Editing an antibody Fv against a DUF2508 family protein

The target is the DUF2508 family protein from Amedibacillus dolichus: MLTLSAETKALLQSYEADLRTLDQQLSKVEQLIAQGMEKEELSYMKLHIRYMKEHIQNQRRCCLSML

The starting Fv, numbered sequentially along its heavy (H:) and light (L:) chains, is: VH: QVQLVQSGAEVKKPGSSVKVSCKASGGTFSNSVISWVRQAPGQGLEWMGGIDLKRGTINYAQKFQGRVTITADESTSTAYMELSSLRSEDTAVYYCARGGPYYFSNALDYWGRGTLVTVSS VL: DIQMTQSPSTLSASVGDRVTITCRASEGIRFSLAWYQQKPGKAPKLLIYKAFLLQSGVPSRFSGSRSGTEFTLTISSLQPDDFATYYCQQEKSTPFTFGGGTKVEIK

Modelled complex:
Amino acid sequence: MLTLSAETKALLQSYEADLRTLDQQLSKVEQLIAQGMEKEELSYMKLHIRYMKEHIQNQRRCCLSML
Amino acid sequence: QVQLVQSGAEVKKPGSSVKVSCKASGGTFSNSVISWVRQAPGQGLEWMGGIDLKRGTINYAQKFQGRVTITADESTSTAYMELSSLRSEDTAVYYCARGGPYYFSNALDYWGRGTLVTVSS
Amino acid sequence: DIQMTQSPSTLSASVGDRVTITCRASEGIRFSLAWYQQKPGKAPKLLIYKAFLLQSGVPSRFSGSRSGTEFTLTISSLQPDDFATYYCQQEKSTPFTFGGGTKVEIK
Repeated sequence: MLTLSAETKALLQSYEADLRTLDQQLSKVEQLIAQGMEKEELSYMKLHIRYMKEHIQNQRRCCLSML
Repeated sequence: QVQLVQSGAEVKKPGSSVKVSCKASGGTFSNSVISWVRQAPGQGLEWMGGIDLKRGTINYAQKFQGRVTITADESTSTAYMELSSLRSEDTAVYYCARGGPYYFSNALDYWGRGTLVTVSS
Repeated sequence: DIQMTQSPSTLSASVGDRVTITCRASEGIRFSLAWYQQKPGKAPKLLIYKAFLLQSGVPSRFSGSRSGTEFTLTISSLQPDDFATYYCQQEKSTPFTFGGGTKVEIK
């Protein structure tokens, strides 16, 4: 039986919000690449965004495993 | 959690020197870029210099070249900024700050609380 | 050195307003621009790096954009917690210069 504290619910919600933001940023980078802007730098930004997503997903997974 | 703990406030006379410390805790120090930023009362932020601990390089803003010395001691996870030949216009809060992922961004993601240095006769 | 020209210097706004702050770089810096928030007596807090990437934990009402050498910080719906001074900083090359700041005040 899982019981979530208000603090744990808020933390999980913050991870979900961060992941939504990172998805929006990835979409924005892909749009800029399609417009022909500075492709090399934008490709590094894509890699960074994906790294940050994996990092947040790992934090969420770790938080859930402690329930 | 990365924390940057700075030395306490100082009152100095013109012509003297001040050395401010910045101890990092809760994170990796050796791959960090540590910057020093000052803010005079009621004024904006001014980048003074920084030390890239991975590359072993130090950079100073030209305005401070010759008066500022930035060093670090990796065994204590502490960076230092020394400003010599102090003048009244050097009265400011002096911040240390850590850069973000060093291979991607030079933005300053963690900041010390600041050290007030007052220069008065 | 790369000069950062920030405007306006002061901005009066009400809760719920859309707020826009601008920085212009004196030369090309691609996306190497950060935005910071500072409240009285506190250290600056990183909001945005690389022109539009939100720092972890920063509310999505903050966003950044770039057009050439002109960069914009936007707060889509101003909240009470957003009354502060905002600074841009170019993060491309040393010296990593700051803009002059924008104080956002209660109207």

Every structure here is computed, and every statement about binding is inferred from those predictions rather than measured.

Step 1. What do L:p.Arg30Tyr in CDR-L1 and L:p.Phe52Asp in CDR-L2 do together?

Result: A large predicted loss against the parent, the best design so far. In the parent, L:Arg30 lies against target Glu38 and Glu41, while L:Phe52 covers target Lys28, Val29, Leu32 and Met45. The variant cannot be placed reliably. A carboxylate probably suits that largely nonpolar patch poorly, though either edit could be responsible.

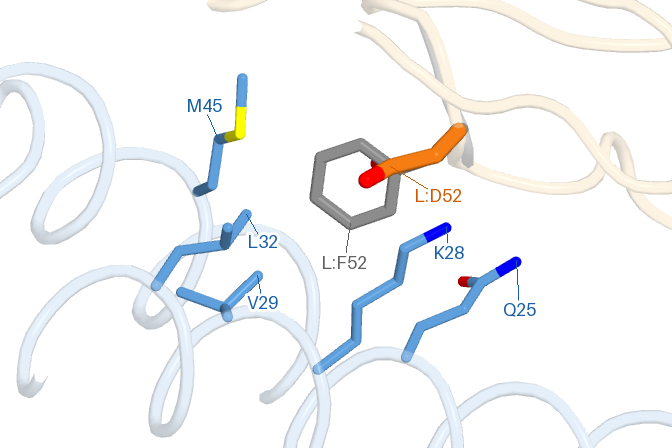
L:p.Phe52Asp overlaid on the parent's pose, with the old side chain gray, the new one orange, and target Gln25, Lys28, Val29, Leu32 and Met45 blue. Only one of the repeated predictions is pictured each time, with dashes for its possible hydrogen bonds; some don't hold up in repeat predictions, and the text doesn't count them.

Step 2. How does L:p.Phe52Tyr fare alone?

Result: It ranks lower. Tyrosine keeps target Lys28 and Leu32 but loses Val29, Met45 and a backbone hydrogen bond with Gln25. Nearby, L:Arg30 leaves target Glu38 and L:Phe31 leaves Leu32. The added hydroxyl may be hard to accommodate among nonpolar side chains.

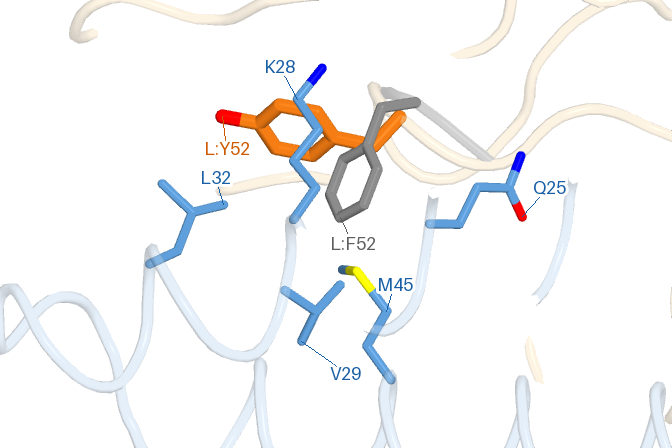
L:p.Phe52Tyr beside target Gln25, Lys28, Val29, Leu32 and Met45.

Step 3. What about the next residue, with L:p.Leu53Gln?

Result: This is expected to be a much weaker binder. The parent's leucine rests against target Gln25 and Ile49, and the variant has no dependable pose. A polar amide is probably a poor substitute for hydrocarbon beside that isoleucine.

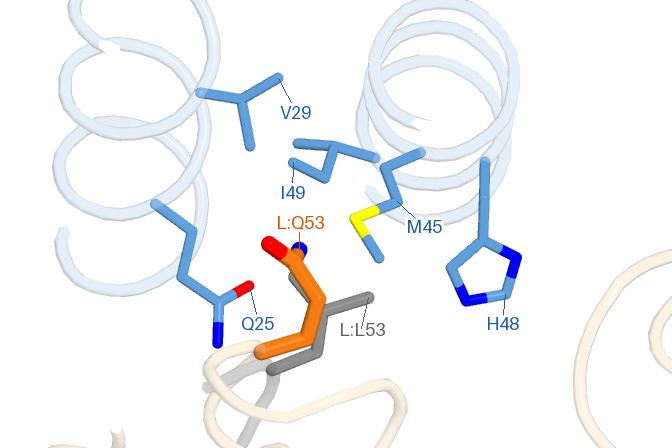
L:p.Leu53Gln among target Gln25, Val29, Met45, His48 and Ile49.

Step 4. What follows from H:p.Pro101Arg and H:p.Phe104Met in CDR-H3?

Result: A predicted loss. Neither residue at H:101 contacts the target steadily. H:Phe104 spans target Tyr44, Met45 and His48, whereas methionine reaches only Tyr44, and L:Phe52 loses its backbone hydrogen bond with target Gln25. A ring may cover this helical surface better, although replacing proline could also alter the loop.

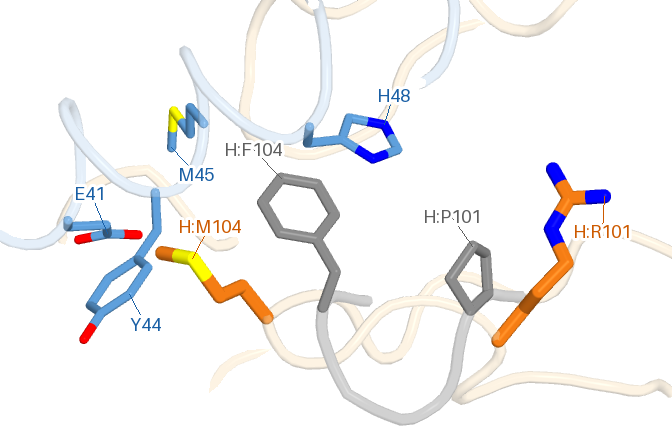
H:p.Phe104Met and H:p.Pro101Arg with target Glu41, Tyr44, Met45 and His48.

Step 5. How does the framework edit L:p.Tyr49His combine with L:p.Phe52Gly?

Result: The pair ranks far lower. L:Tyr49 in the parent leans on target His48 and hydrogen-bonds to it. The shorter histidine may not reach, and glycine removes the ring over target Val29 and Leu32. With no trustworthy pose, both explanations remain inferences.

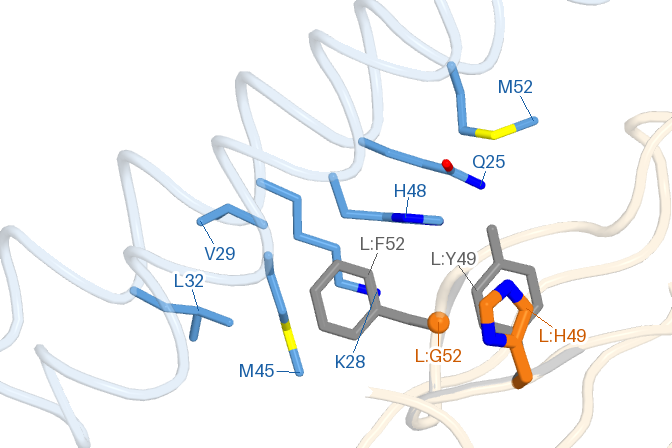
L:p.Phe52Gly and L:p.Tyr49His overlaid on the parent's pose, near target Val29, Leu32, Met45 and His48.

Step 6. What happens with H:p.Phe104Tyr and, in CDR-L1, L:p.Phe31Tyr?

Result: The variant is expected to be a stronger binder and becomes the parent. L:Tyr31 adds a hydrogen bond to target Glu38 and keeps Glu41, Leu42 and Met45, giving up Leu32. H:Tyr104 holds target Met45 and His48 but not Tyr44. The salt bridge to target Glu41 passes from L:Lys50 to L:Arg30, L:Leu53 replaces L:Lys50 against Met45, and L:Gly57 gains a backbone hydrogen bond with target Asp18. Tyrosine plausibly suits L:31 because nonpolar and acidic surfaces meet there, but neither edit can take sole credit.

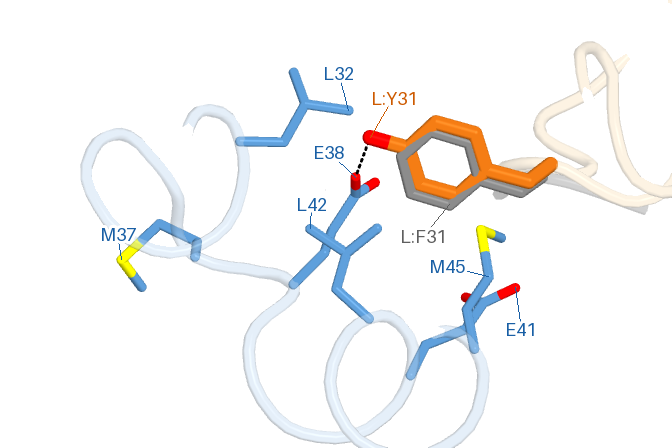
L:p.Phe31Tyr beside target Leu32, Glu38, Glu41, Leu42 and Met45.

Step 7. Where do H:p.Tyr104Leu and L:p.Leu53Thr leave the design?

Result: Far lower in rank. Both parent residues touch target Met45, with H:Tyr104 also on His48 and L:Leu53 on Gln25 and Ile49. Smaller replacements may leave this surface poorly covered, though the variant's placement is too uncertain to tell.

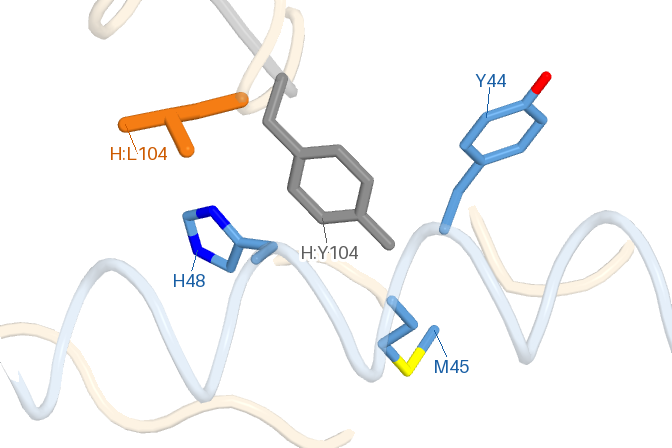
H:p.Tyr104Leu overlaid on the parent's pose, near target Tyr44, Met45 and His48.

Step 8. What is the effect of L:p.Tyr31Val with L:p.Phe52His?

Result: The predicted loss is large, and no clear binding mode emerges. Valine cannot supply the tyrosine's hydrogen bond to target Glu38, and histidine brings a smaller, more polar ring to Val29 and Leu32. Either could contribute.

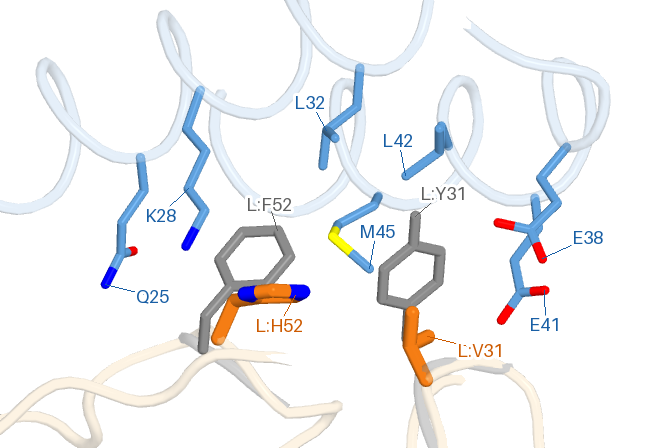
L:p.Phe52His and L:p.Tyr31Val overlaid on the parent's pose, near target Lys28, Leu32, Glu38 and Met45.

Step 9. How do L:p.Arg30Gln and L:p.Phe52Met compare with the parent?

Result: A weaker binder is expected. Neutral glutamine still touches target Glu41 but cannot form the salt bridge. Methionine retains target Leu32 and Met45 while losing Lys28 and Val29. Lost charge pairing and narrower coverage are both plausible causes.

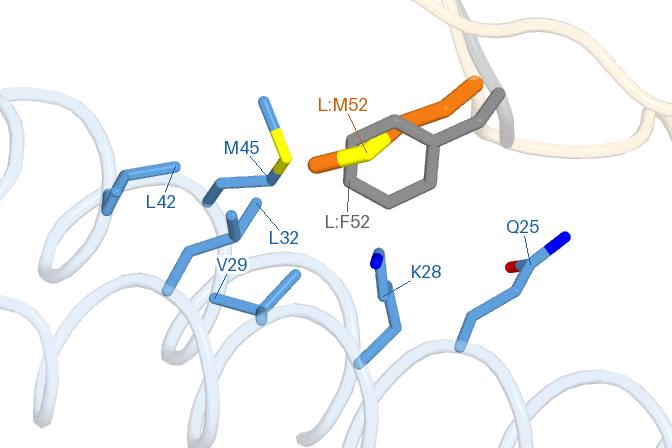
L:p.Phe52Met beside target Lys28, Val29, Leu32 and Met45.

Step 10. What does H:p.Pro101Tyr do by itself?

Result: The ranking is essentially unchanged, and the parent stays. Proline only grazes target His48, while tyrosine settles against His48 and Met52. The contacts do not explain why this extra packing brings no predicted gain.

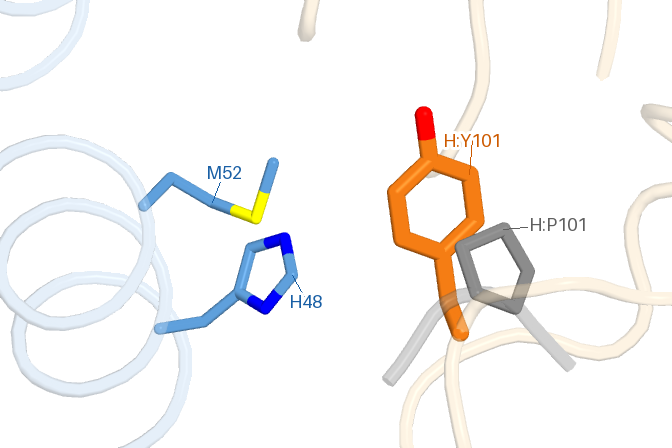
H:p.Pro101Tyr with target His48 and Met52.

Step 11. How does the design respond to L:p.Phe52Trp?

Result: It ranks higher, and the edit is carried forward. Tryptophan keeps target Lys28, Val29 and Met45 and trades Leu32 for Gln25. Set beside step 2, this suggests that the site accepts a broader aromatic face more readily than a hydroxyl at the ring's tip.

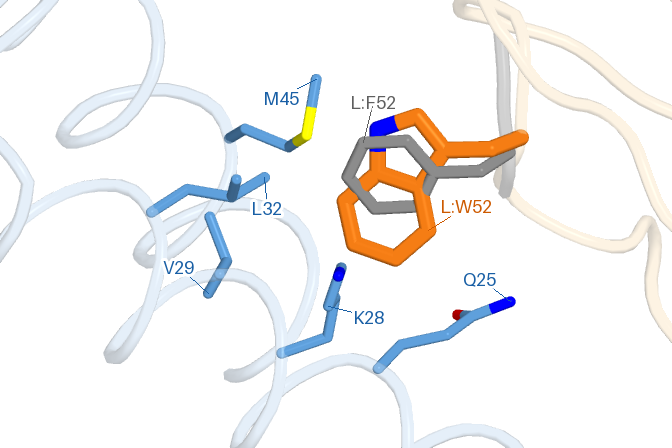
L:p.Phe52Trp among target Gln25, Lys28, Val29, Leu32 and Met45.

Step 12. What comes of pairing H:p.Tyr104Phe with L:p.Arg30Gly?

Result: The pair brings a predicted loss. Phenylalanine covers target Tyr44, Met45 and His48, as tyrosine does in the current parent, but glycine gives up the Glu41 salt bridge. L:Tyr31 gains a backbone hydrogen bond with target Glu41, and L:Lys50 replaces L:Leu53 against Met45. As in step 9, the missing arginine is a suspect, but its effect is not isolated.

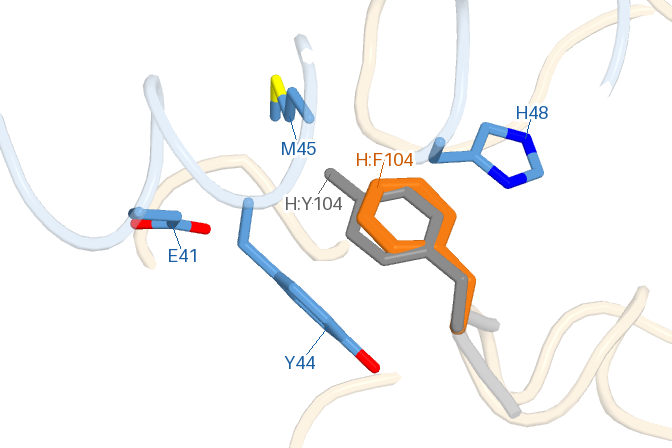
H:p.Tyr104Phe beside target Glu41, Tyr44, Met45 and His48.

Step 13. What about L:p.Lys50Ser and L:p.Ser56Lys, both in CDR-L2?

Result: This variant ranks far lower and finds no convincing pose. In the parent, L:Lys50 only brushes target Glu41 and Met45, while L:Ser56 hydrogen-bonds to Asp18. Lysine could in principle pair with that aspartate but may be too long for the site. Removing the charge at L:50 could also matter.

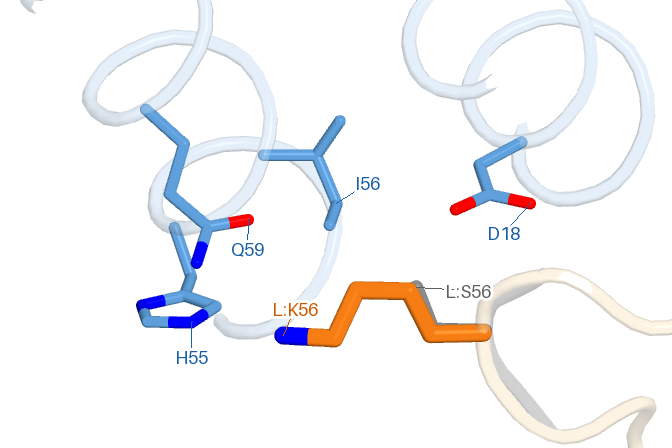
L:p.Ser56Lys overlaid on the parent's pose, near target Asp18, His55, Ile56 and Gln59.

Step 14. How does H:p.Tyr104Glu fare?

Result: It is expected to be a weaker binder. Glutamate makes no lasting contact where tyrosine covers target Tyr44, Met45 and His48. H:Tyr103 picks up target His48 and L:Tyr31 adds packing against Glu38, but H:Tyr102 loses its hydrogen bond to His55. L:Lys50 again replaces L:Leu53 at target Met45. This single edit suggests that the site prefers a ring to a flexible acid.

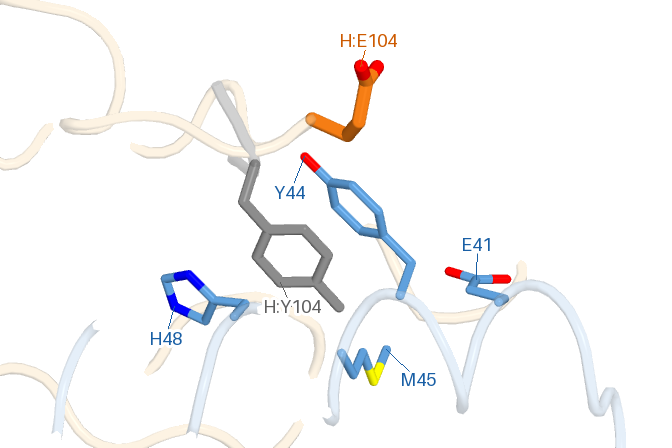
H:p.Tyr104Glu with target Glu41, Tyr44, Met45 and His48.

Step 15. What do H:p.Tyr104Pro and L:p.Tyr31Ile produce?

Result: A large predicted loss, with no reliable placement. Both edits remove rings that touch target Met45, and isoleucine has no hydroxyl to offer Glu38. Proline may also distort CDR-H3.

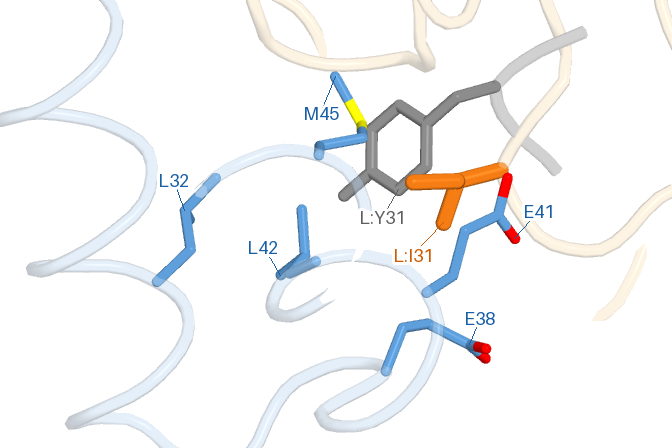
L:p.Tyr31Ile beside target Leu32, Glu38, Glu41, Leu42 and Met45.

Step 16. What happens when H:p.Asn31Ser in CDR-H1 accompanies L:p.Ser56Thr?

Result: A predicted gain, and both edits are kept. H:31 has no stable target contact before or after. At L:56, threonine exchanges serine's hydrogen bond to target Asp18 for packing against Asp18 and Ile56. Its extra methyl group is a plausible cause, although an indirect effect of the heavy-chain edit cannot be excluded.

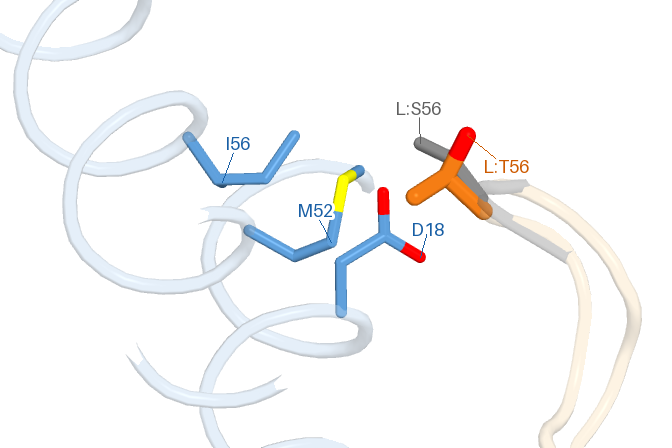
L:p.Ser56Thr with target Asp18, Met52 and Ile56.

The best design overall carries H:p.Asn31Ser, H:p.Phe104Tyr, L:p.Phe31Tyr, L:p.Phe52Trp and L:p.Ser56Thr. It ranks far higher than the start, and its interface is predicted with moderate confidence.

Its sequence is: VH: QVQLVQSGAEVKKPGSSVKVSCKASGGTFSSSVISWVRQAPGQGLEWMGGIDLKRGTINYAQKFQGRVTITADESTSTAYMELSSLRSEDTAVYYCARGGPYYYSNALDYWGRGTLVTVSS VL: DIQMTQSPSTLSASVGDRVTITCRASEGIRYSLAWYQQKPGKAPKLLIYKAWLLQTGVPSRFSGSRSGTEFTLTISSLQPDDFATYYCQQEKSTPFTFGGGTKVEIK

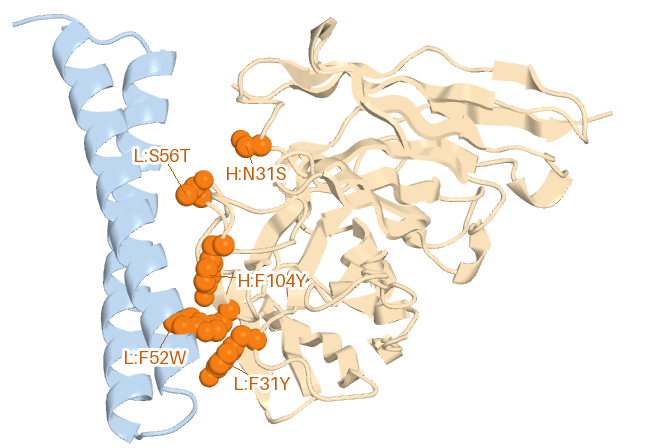
The final complex, with the target pale blue, the binder pale orange and side chains that differ from the start as orange spheres.

For this target, the predictions favor aromatic and nonpolar side chains around its helical Met45: tryptophan at L:52, leucine at L:53, and tyrosines at L:31 and H:104. Single edits support the choices at L:52 and L:53 and a ring over an acid at H:104, while the case for L:31 rests on paired edits.

Around that core, the favored design meets target His48 and His55 with hydrogen bonds from L:Tyr49 and H:Tyr102. It pairs target Glu41 with L:Arg30, and Glu38 with L:Tyr31 and framework L:Arg66, and it keeps the small L:Thr56 and L:Gly57 beside target Asp18. The predictions argue against tyrosine at L:52, glutamine at L:53 and glutamate at H:104. Less directly, they also discourage shrinking the interface rings, removing L:Arg30, or combining serine at L:50 with lysine at L:56.